The target was a response regulator from Muriicola, or possibly one domain of it. The site lay toward its C-terminal end, where helices, strands and loops presented a mixture of charged and hydrophobic side chains.

Target sequence: MNKIRIAGIVDDDPIVIFGMKLMLKQVDADLQTHVWNNGQEAIEGLKALVENGKPLPDVIFLDLTMPIMDGWDFLDALQKATLPGKEKMRIFVLSSSINPVDRERALENKEVIDFIVKPLKEARLKEILSLAS

The binder was an antibody Fv, numbered sequentially along each chain; residues labelled heavy or light are the binder's.

Starting design: VH: EVQLQESGPSLVKPSQTLSLTCSVTGDSGNSPMWSWIRKFPGNKLEYMGYIRFNGFIFYHPSLKSRISITRDTSKNQYYLQLNSVTTEDTATYYCARRTGTYWGQGTSVTVSS VL: DIVLTQSPATLSVTPGDSVSLSCRASQSAEELIHWYQQKSHESPRLLIKYTTFLASGIPSRFSGSGSGTDFTLSINSVETEDFGMYFCQQQGFLRYTFGGGTKLEIK

Folding the sequences together gives this model.
């Protein structure tokens, strides 16, 4: 995989979203960012990108706890969806949970790369963005 | 029952490429990740790298210039190549499910002139 | 990389003794520490996952504890089949590393 060009943020917390957008901008000013506020918006957003011939995100930062459709529901919907290229997306789950059952469950999803206990620090974000190289 | 079996040469000359195969039975496509780990003659373990189901590959930084991990999902086989080996690469090589839930039997590789 | 230092390097005990094996991390391991046993001529076997969780089929005389940088594997009343090597492993972000091992041997 070459350079990461498109990131997705799936989180309902505006403070987290704002902080992540700032960190992403500081690390790579040319990085495109999609923001979805719950699992339903995210899955519909991904479908719309495919329908419009637009590229899917290279990485997605996914919160587990969200209203309407949580992160677990999003992962289930993604697994069922027919989205060309979805298998190339690299999902990093962000969670306040330290329960290893949650970590094990998340990592059984084929698009999930890792489980990160919040908060996501800038140094870790830089590492994630460099994995494409 | 999940079973892993490493196979490949037991003796490799310095500067050559070490190529190993991990054959997996009893776990058709269910694991999200497969790993390569080696044990040196001093009982020191080194985590070499892994490949995830979605094709994401991670290599230990010390090996990044010499290592290649690939797979053939139709055969349920996972491959390790280690280029430009030296005597320091003499070890028992293991494949493992995930980070170490199940380990193969291991294959002993000696690098010697 | 997070460096894991195991101590002691060798522990000699009589069957029936209770023992504790130490694993210290160079920085916080976020309790993502696993413990493995390797007997002579065998492959490693997972004993403890995520610091405290006993793996399937492992006897209850094994237990794990710790947090931050200090982790312990305990064996209550060592049995003859318990002699061998013990390794800790951290499952930190992407970069997994092993400790140097502790050899548990009969006195």
């Amino acid at each position: 995989m070459n350079k990461i060009r498109i990131a997705g943020i799936v989180d309902d917390d505006p403070i987290v979203i704002f902080g992540m957008k700032l960190m992403l901008k500081q690390v790579d000013a040319d990085l495109q960012t999609h923001v979805w506020n719950n699992g339903q918006e995210a899955i519909e957003g991904l479908k719309a990108l495919v329908e419009n011939g637009k590229p899917l995100p290279d990485v997605i930062f996914l919160d587990l706890t969200m209203p309407i459709m949580d992160g677990w529901d999003f992962l289930d919907a993604l697994q069922k969806a027919t989205l060309p290229g979805k298998e190339k997306m690299r999902i990093f789950v962000l969670s306040s949970s330290i329960n290893p059952v949650d970590r094990e469950r998340a990592l059984e999803n084929k698009e999930v790369i890792d489980f990160i206990v919040k908060p996501l620090k800038e140094a870790r974000l830089k590492e994630i963005l460099s994995l494409a190289s | 029952e999940v079973q892993l079996q490493e196979s490949g040469p037991s003796l490799v000359k310095p500067s050559q490429t070490l190529s190993l195969t991990c054959s997996v039975t009893g776990d058709s496509g269910n694991s999200p990740m497969w790993s390569w780990i080696r044990k040196f003659p001093g009982n020191k373990l080194e985590y070499m790298g892994y490949i995830r189901f979605n094709g994401f590959i991670f290599y230990h930084p010390s090996l990044k210039s010499r290592i290649s991990i690939t797979r053939d999902t139709s055969k349920n086989q996972y491959y390790l190549q280690l280029n430009s080996v030296t005597t320091e690469d003499t070890a028992t090589y293991y494949c493992a499910r995930r980070t170490g839930t199940y380990w193969g039997q291991g294959t002993s590789v000696t690098v010697s002139s | 990389d997070i460096v894991l230092t195991q101590s002691p390097a060798t522990l000699s005990v009589t069957p029936g003794d209770s023992v504790s094996l130490s694993c210290r991390a160079s920085q916080s391991a976020e309790e993502l520490i696993h413990w493995y046993q390797q007997k002579s001529h065998e492959s490693p076997r997972l004993l403890i996952k995520y610091t405290t969780f006993l793996a399937s089929g492992i006897p209850s005389r094994f237990s794990g504890s710790g947090s931050g940088t200090d982790f312990t594997l305990s064996i209550n009343s060592v049995e003859t089949e318990d002699f061998g090597m013990y390794f800790c492993q951290q499952q930190g972000f992407l970069r997994y590393t092993f400790g140097g091992g502790t050899k548990l041997e009969i006195k």

All structures and outcomes here were computed, and none was tested by experiment.

## Candidate 1: light L32→Y and R95→I

With light L32→Y and R95→I, the binder was predicted to associate far less readily than the starting design. In that design, light L32 in CDR-L1 lay against target R103, and light R95 in CDR-L3 formed a salt bridge with target E127. Isoleucine cannot pair with a charge, and tyrosine needs more room than leucine, but the candidate had no reliable pose in which to examine either effect.

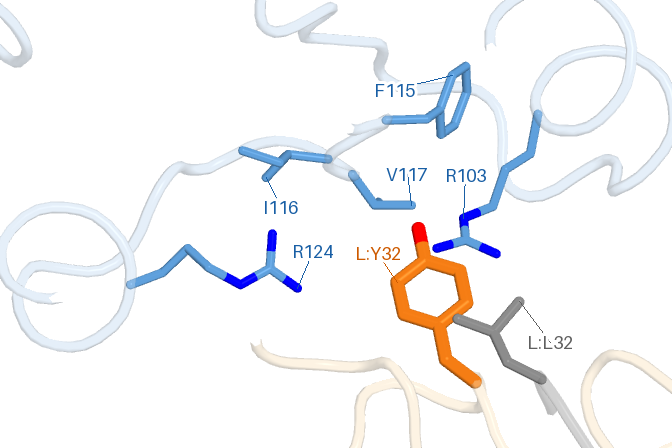
Light L32→Y near target R103, F115 and R124, with the old side chain gray, the new one orange and target residues blue. Each close-up shows one of several predicted models, with close polar atoms joined by dashes; some don't hold up in repeat predictions, and the text doesn't count them.

## Candidate 2: heavy F56→G and light Y50→N

Introducing heavy F56→G and light Y50→N sharply decreased the predicted affinity. Heavy F56 in CDR-H2 had rested on target R90, I113 and L131, and light Y50 in CDR-L2 on target P100, R103 and E104. No dependable pose emerged, plausibly because broad aromatic surfaces had been removed from both chains at once.

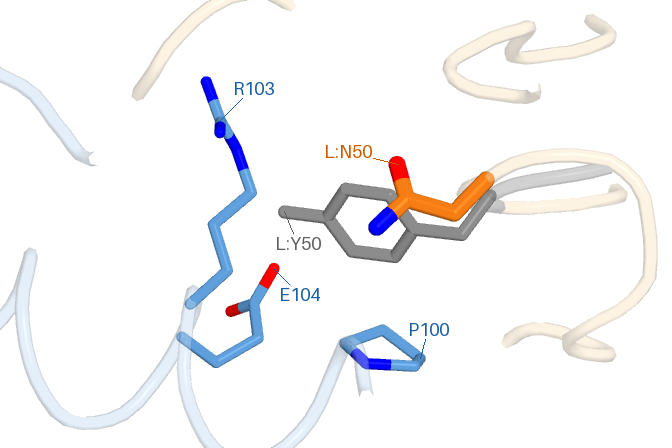
Light Y50→N beside target P100, R103 and E104, with the variant laid onto the earlier design's pose.

## Candidate 3: heavy R52→T and light R95→I

In this binder, heavy R52→T with light R95→I greatly reduced modelled binding. Heavy R52 in CDR-H2 had donated hydrogen bonds to the backbone of target L107 and V112 while touching I113. Threonine was probably too short to do the same, though the light R95 salt bridge was also removed and the pose was left uncertain.

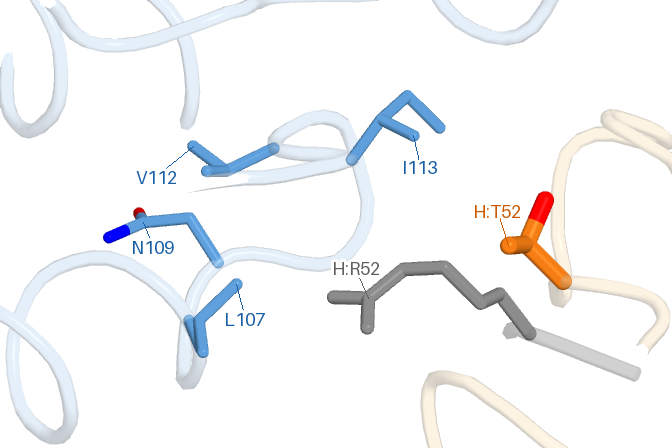
Heavy R52→T near target L107, V112 and I113.

## Candidate 4: heavy R52→K and light G92→Y

Under heavy R52→K and light G92→Y, predicted binding was better, and this candidate became the running best. The lysine, still a long, positive donor, lay against target I113 and hydrogen-bonded to its backbone. In CDR-L3, where glycine had made no lasting contact, the tyrosine packed against target R124 and hydrogen-bonded to it. The heavy G29 backbone also engaged target K110, while light F93 left target D114. Either mutation could have supplied the gain, and both were carried forward.

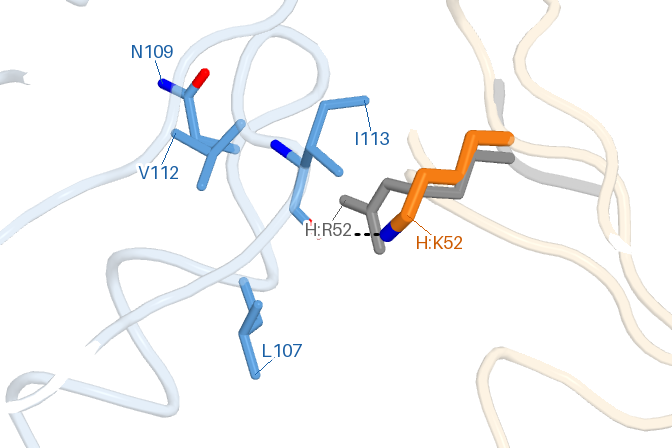
Heavy R52→K near target L107, V112 and I113.

## Candidate 5: heavy F56→Y and light L32→V

After heavy F56→Y and light L32→V, the interface was predicted to be far less stable. Tyrosine added a hydroxyl to the ring facing target R90, I113 and L131, and valine shortened the side chain that had met target R103. Both changes were chemically modest, and with no trustworthy pose, the size of the loss went unexplained.

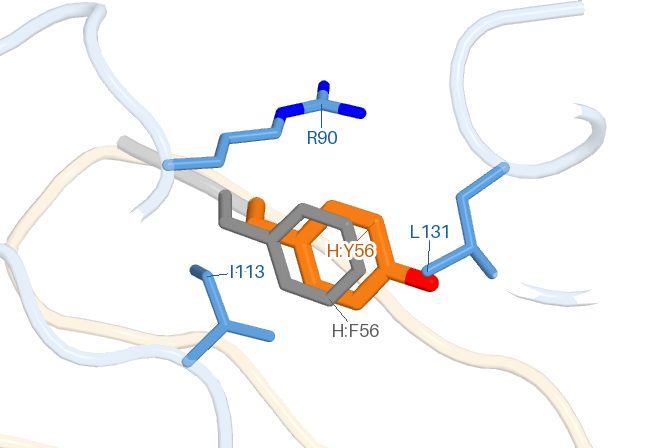
Heavy F56→Y beside target R90, I113 and L131.

## Candidate 6: heavy G29→R and light Y92→F

Heavy G29→R and light Y92→F moved predicted binding downward. The backbone hydrogen bond from heavy position 29, in CDR-H1, to target K110 disappeared, and the arginine found no steady partner. Phenylalanine still covered target R124 but, lacking a hydroxyl, lost the hydrogen bond. A new salt bridge between light K49 and target E104 apparently did not compensate.

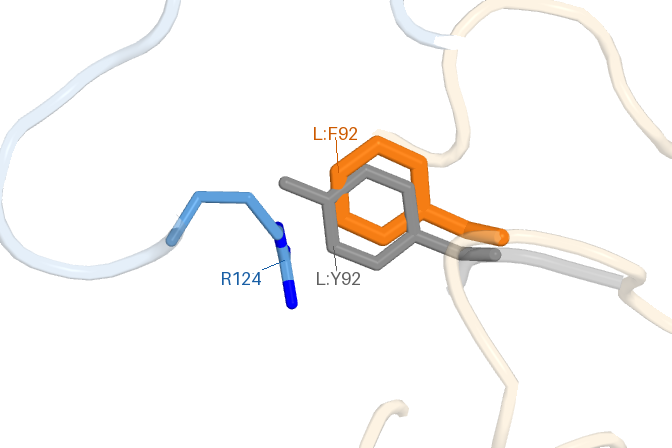
Light Y92→F beside target R124.

## Candidate 7: heavy F56→W and light F93→T

With heavy F56→W and light F93→T, the binder was expected to associate about as readily as the running best, which was retained. Tryptophan covered the same target residues, R90, I113 and L131, suggesting room for a larger ring. Light F93 had contacted target F92, R124, E127 and I128, whereas threonine only grazed R124 and E127. New backbone hydrogen bonds from light Y92 and L94 to those two residues may have offset the lost packing.

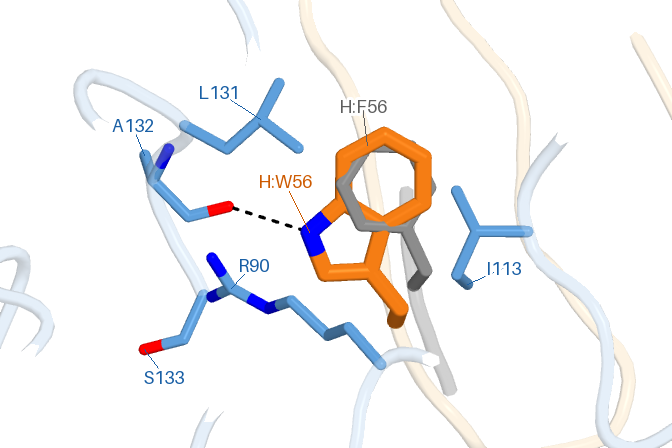
Heavy F56→W near target R90, I113 and L131.

## Candidate 8: heavy F53→Y and light E31→D

Introducing heavy F53→Y and light E31→D greatly increased the predicted affinity, and both mutations passed into the new running best. The tyrosine in CDR-H2 rested on target K110, as phenylalanine had. In CDR-L1, glutamate had lacked a steady partner, but the shorter aspartate formed a salt bridge with target R103, perhaps because it held the charge in a better place.

Elsewhere, light E30 paired with target K121, heavy F58 reached target L131, and heavy K52 bonded to the target V112 backbone. Light L32 eased away from target R103, and light Y92 lost its side-chain hydrogen bond to target R124. The gain could not be assigned to either mutation alone.

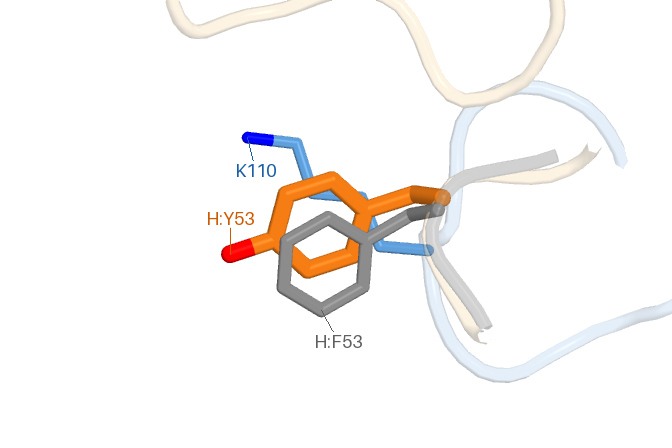
Heavy F53→Y beside target K110.

## Candidate 9: heavy F56→E and F58→T

Heavy F56→E with F58→T greatly reduced computed binding. Glutamate formed a salt bridge with target R90 but gave up the packing against I113 and L131, and threonine scarcely reached L131. Heavy R98 also lost its salt bridges to target E104 and E108. The new charge pair seemed a poor exchange for aromatic cover over a hydrophobic patch.

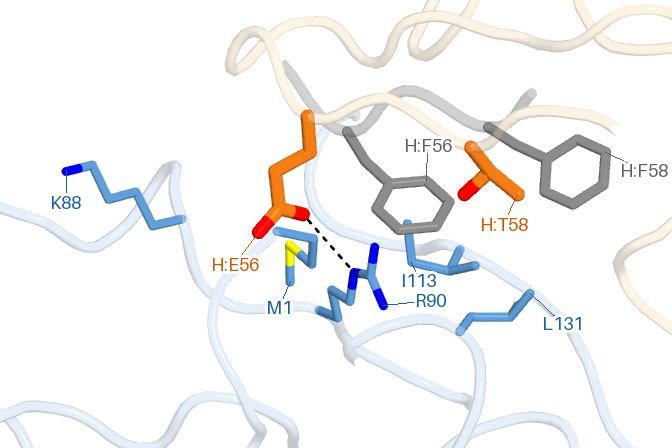
Heavy F56→E and F58→T near target R90, I113 and L131.

## Candidate 10: light L32→M and Y92→S

Under light L32→M and Y92→S, predicted binding was much worse. Light L32 had only brushed target R103 and R124, while light Y92 had packed against R124 and bonded to it through the backbone. Losing the ring was a plausible cause, but no reliable pose was available to separate it from the effect of the methionine.

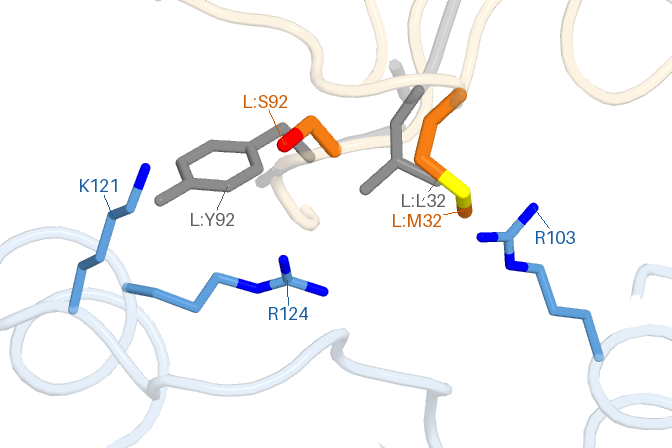
Light Y92→S and L32→M near target R103, K121 and R124.

## Candidate 11: heavy Y53→E and light L32→Q

After heavy Y53→E and light L32→Q, the modelled interface was less stable. Despite its complementary charge, glutamate made only glancing contact with target K110, and heavy P32 lost its contact there too. This suggested that the lysine was better met by a ring lying along it. The glutamine remained peripheral, just touching target R103 and F115.

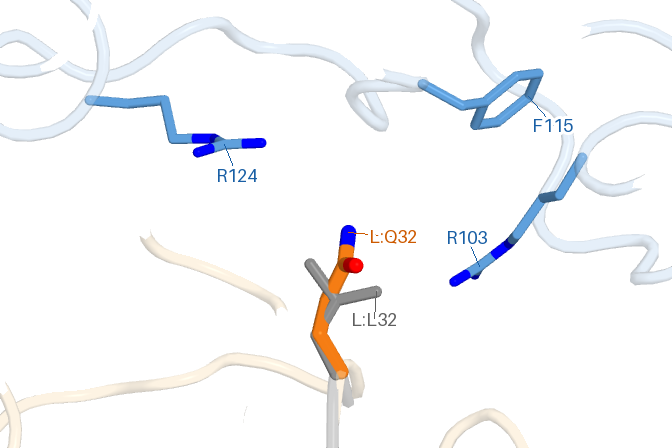
Light L32→Q near target R103, F115 and R124.

## Candidate 12: light F53→Y and F93→R

Light F53→Y and F93→R sent predicted binding steeply downward. The tyrosine in CDR-L2 kept the contact with target P100. Light F93 had lain on target A123 and E127; arginine touched only E127 and formed no salt bridge. Light D31 also lost its pairing with target R103, and light L94 left target F92, so the cost may have come from a wider shift in the interface.

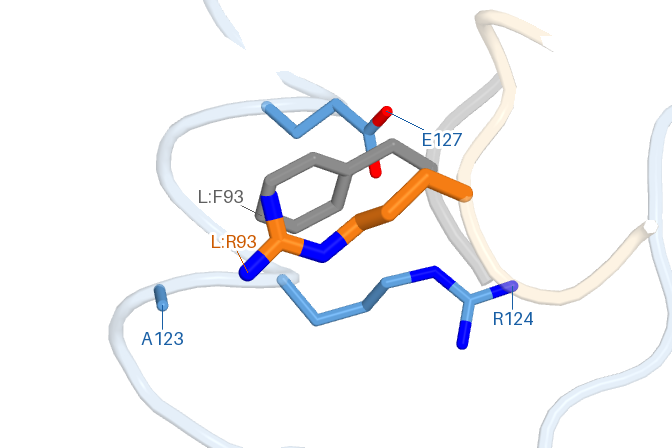
Light F93→R near target A123, R124 and E127.

## Candidate 13: heavy R98→F and light Y50→E

With heavy R98→F and light Y50→E, the binder was predicted to associate far less readily. In CDR-H3, phenylalanine packed against target L107 but forfeited the arginine's salt bridges to E104 and E108. The glutamate stayed on target P100 and paired with R103, yet lost the tyrosine's packing and hydrogen bond at E104. Together the mutations took a positive charge from these target acids and brought a negative one close, probably an unfavorable trade.

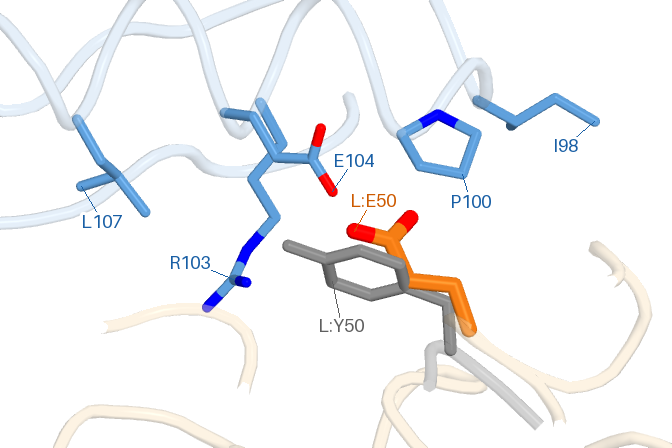
Light Y50→E near target P100, R103 and E104.

## Candidate 14: light D31→E and F53→E

Introducing light D31→E and F53→E markedly lowered the expected affinity. Neither glutamate held a steady contact, so the salt bridge to target R103 and the packing on target P100 both vanished. Light E30 also parted from target K121. Glutamate had now failed to pair from light position 31 in different designs, supporting a preference for aspartate, although the lost ring could also explain the decline.

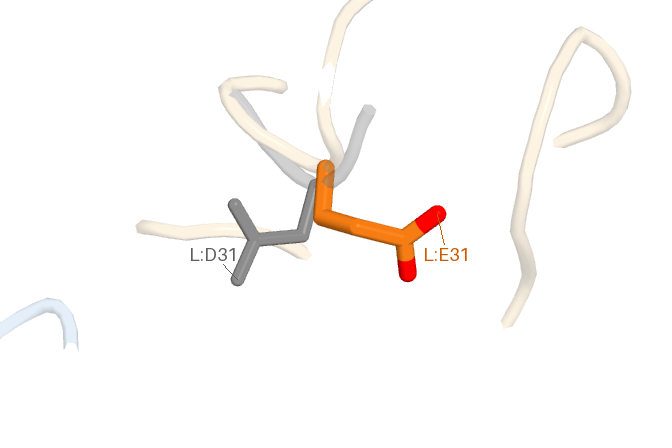
Light D31→E, with the old binder laid onto the new pose and no target residue close enough to be drawn.

## Candidate 15: heavy R97→S and light L94→M

In this binder, heavy R97→S with light L94→M strongly reduced predicted binding. Serine could not replace the CDR-H3 salt bridge to target E108. Light L94 had nestled among target F92, D114, E127 and L131, with a backbone hydrogen bond to E127, but methionine touched only D114. The salt bridges from light E30 and D31 went as well, suggesting that the binder had become poorly seated.

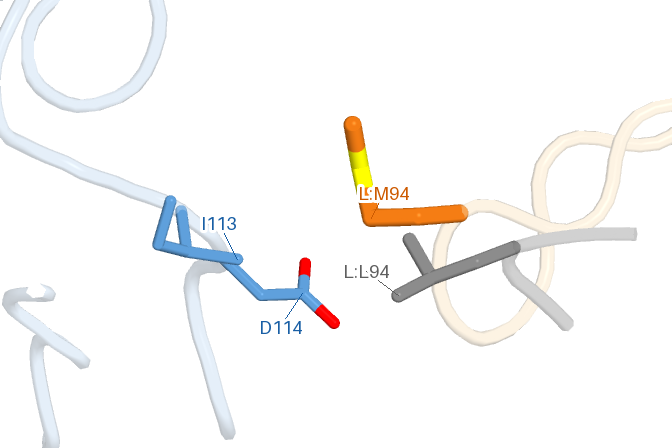
Light L94→M near target I113 and D114, with the old binder laid onto the new pose.

## Candidate 16: heavy G29→I and light R95→I

Under heavy G29→I and light R95→I, computed binding was far worse. Light R95 now held target E127 through its backbone, and isoleucine preserved that bond. Heavy I29, however, lost the backbone hydrogen bond to target K110, while heavy F56 left target L131 and heavy R97 left target E108. These losses pointed toward the heavy chain, though every candidate containing light R95→I had also fared badly.

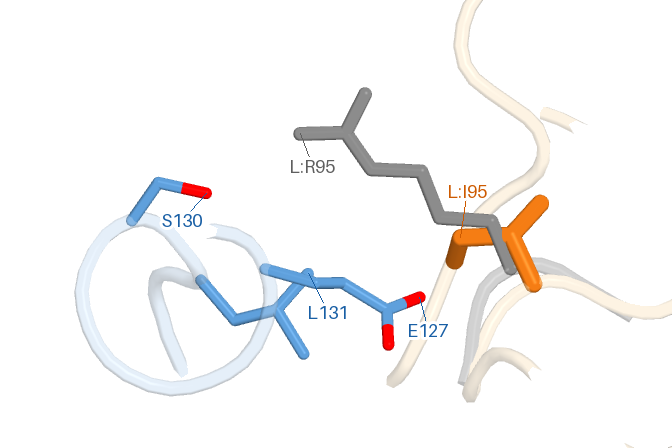
Light R95→I near target E127, S130 and L131.

## Candidate 17: heavy G29→Y and light F93→Y

After heavy G29→Y and light F93→Y, the interface was predicted to be much less stable. Light Y93 kept target A123 and E127 and added R124, but light D31 lost its salt bridge to target R103. Heavy Y29, like arginine and isoleucine before it, gave up the bond to target K110. The loop may have needed glycine's small size or backbone freedom to make that approach.

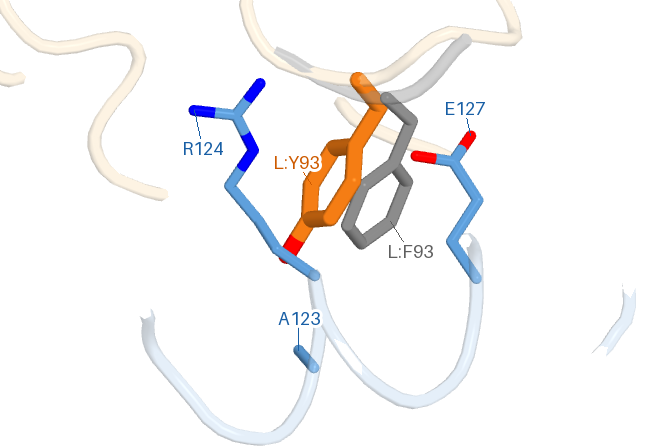
Light F93→Y near target A123, R124 and E127.

## The final design and the target's preferences

Candidate 8 was the best overall, with a confidently modelled interface and far better predicted binding than the start. It carried heavy R52→K and F53→Y and light E31→D and G92→Y.

Final sequence: VH: EVQLQESGPSLVKPSQTLSLTCSVTGDSGNSPMWSWIRKFPGNKLEYMGYIKYNGFIFYHPSLKSRISITRDTSKNQYYLQLNSVTTEDTATYYCARRTGTYWGQGTSVTVSS VL: DIVLTQSPATLSVTPGDSVSLSCRASQSAEDLIHWYQQKSHESPRLLIKYTTFLASGIPSRFSGSGSGTDFTLSINSVETEDFGMYFCQQQYFLRYTFGGGTKLEIK

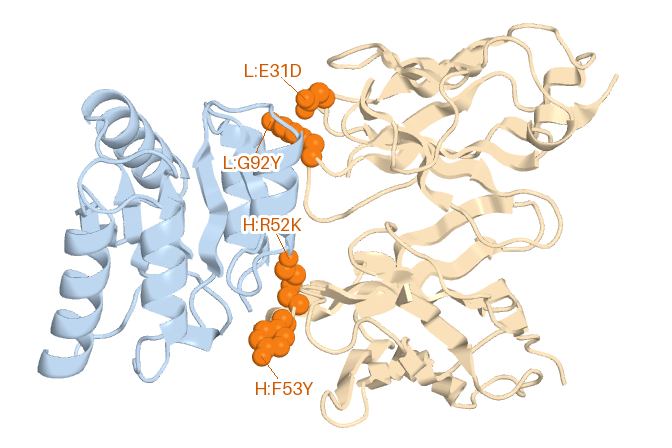
The whole final complex, with the target pale blue, the binder pale orange and the side chains that differ from the start as orange spheres.

Because mutations always came in pairs, preferences at single positions remained inferences. The predictions favored matched charges around the site: arginines at heavy 97 and 98 for target E108 and E104, aspartate at light 31 for target R103, and glutamate at light 30 for target K121. They also favored glycine at heavy 29 near target K110, and a long donor such as lysine at heavy 52 for the backbone of target V112 and I113.

For packing, they favored phenylalanines at heavy 56 and 58 and leucine at light 94 over the patch formed by target F92, I113 and L131, with tryptophan apparently tolerated at heavy 56. Rings suited heavy 53 against target K110, light 50 and 53 around target P100, and light 92 against target R124. Light 93 could shed its ring in one pairing, while no candidate that replaced light L32 or R95 kept pace.

The changes to avoid, on these predictions, were adding a side chain at heavy 29, removing the CDR-H3 arginines, and trading a well-packed ring for a small or acidic residue, even when the acid gained a salt bridge.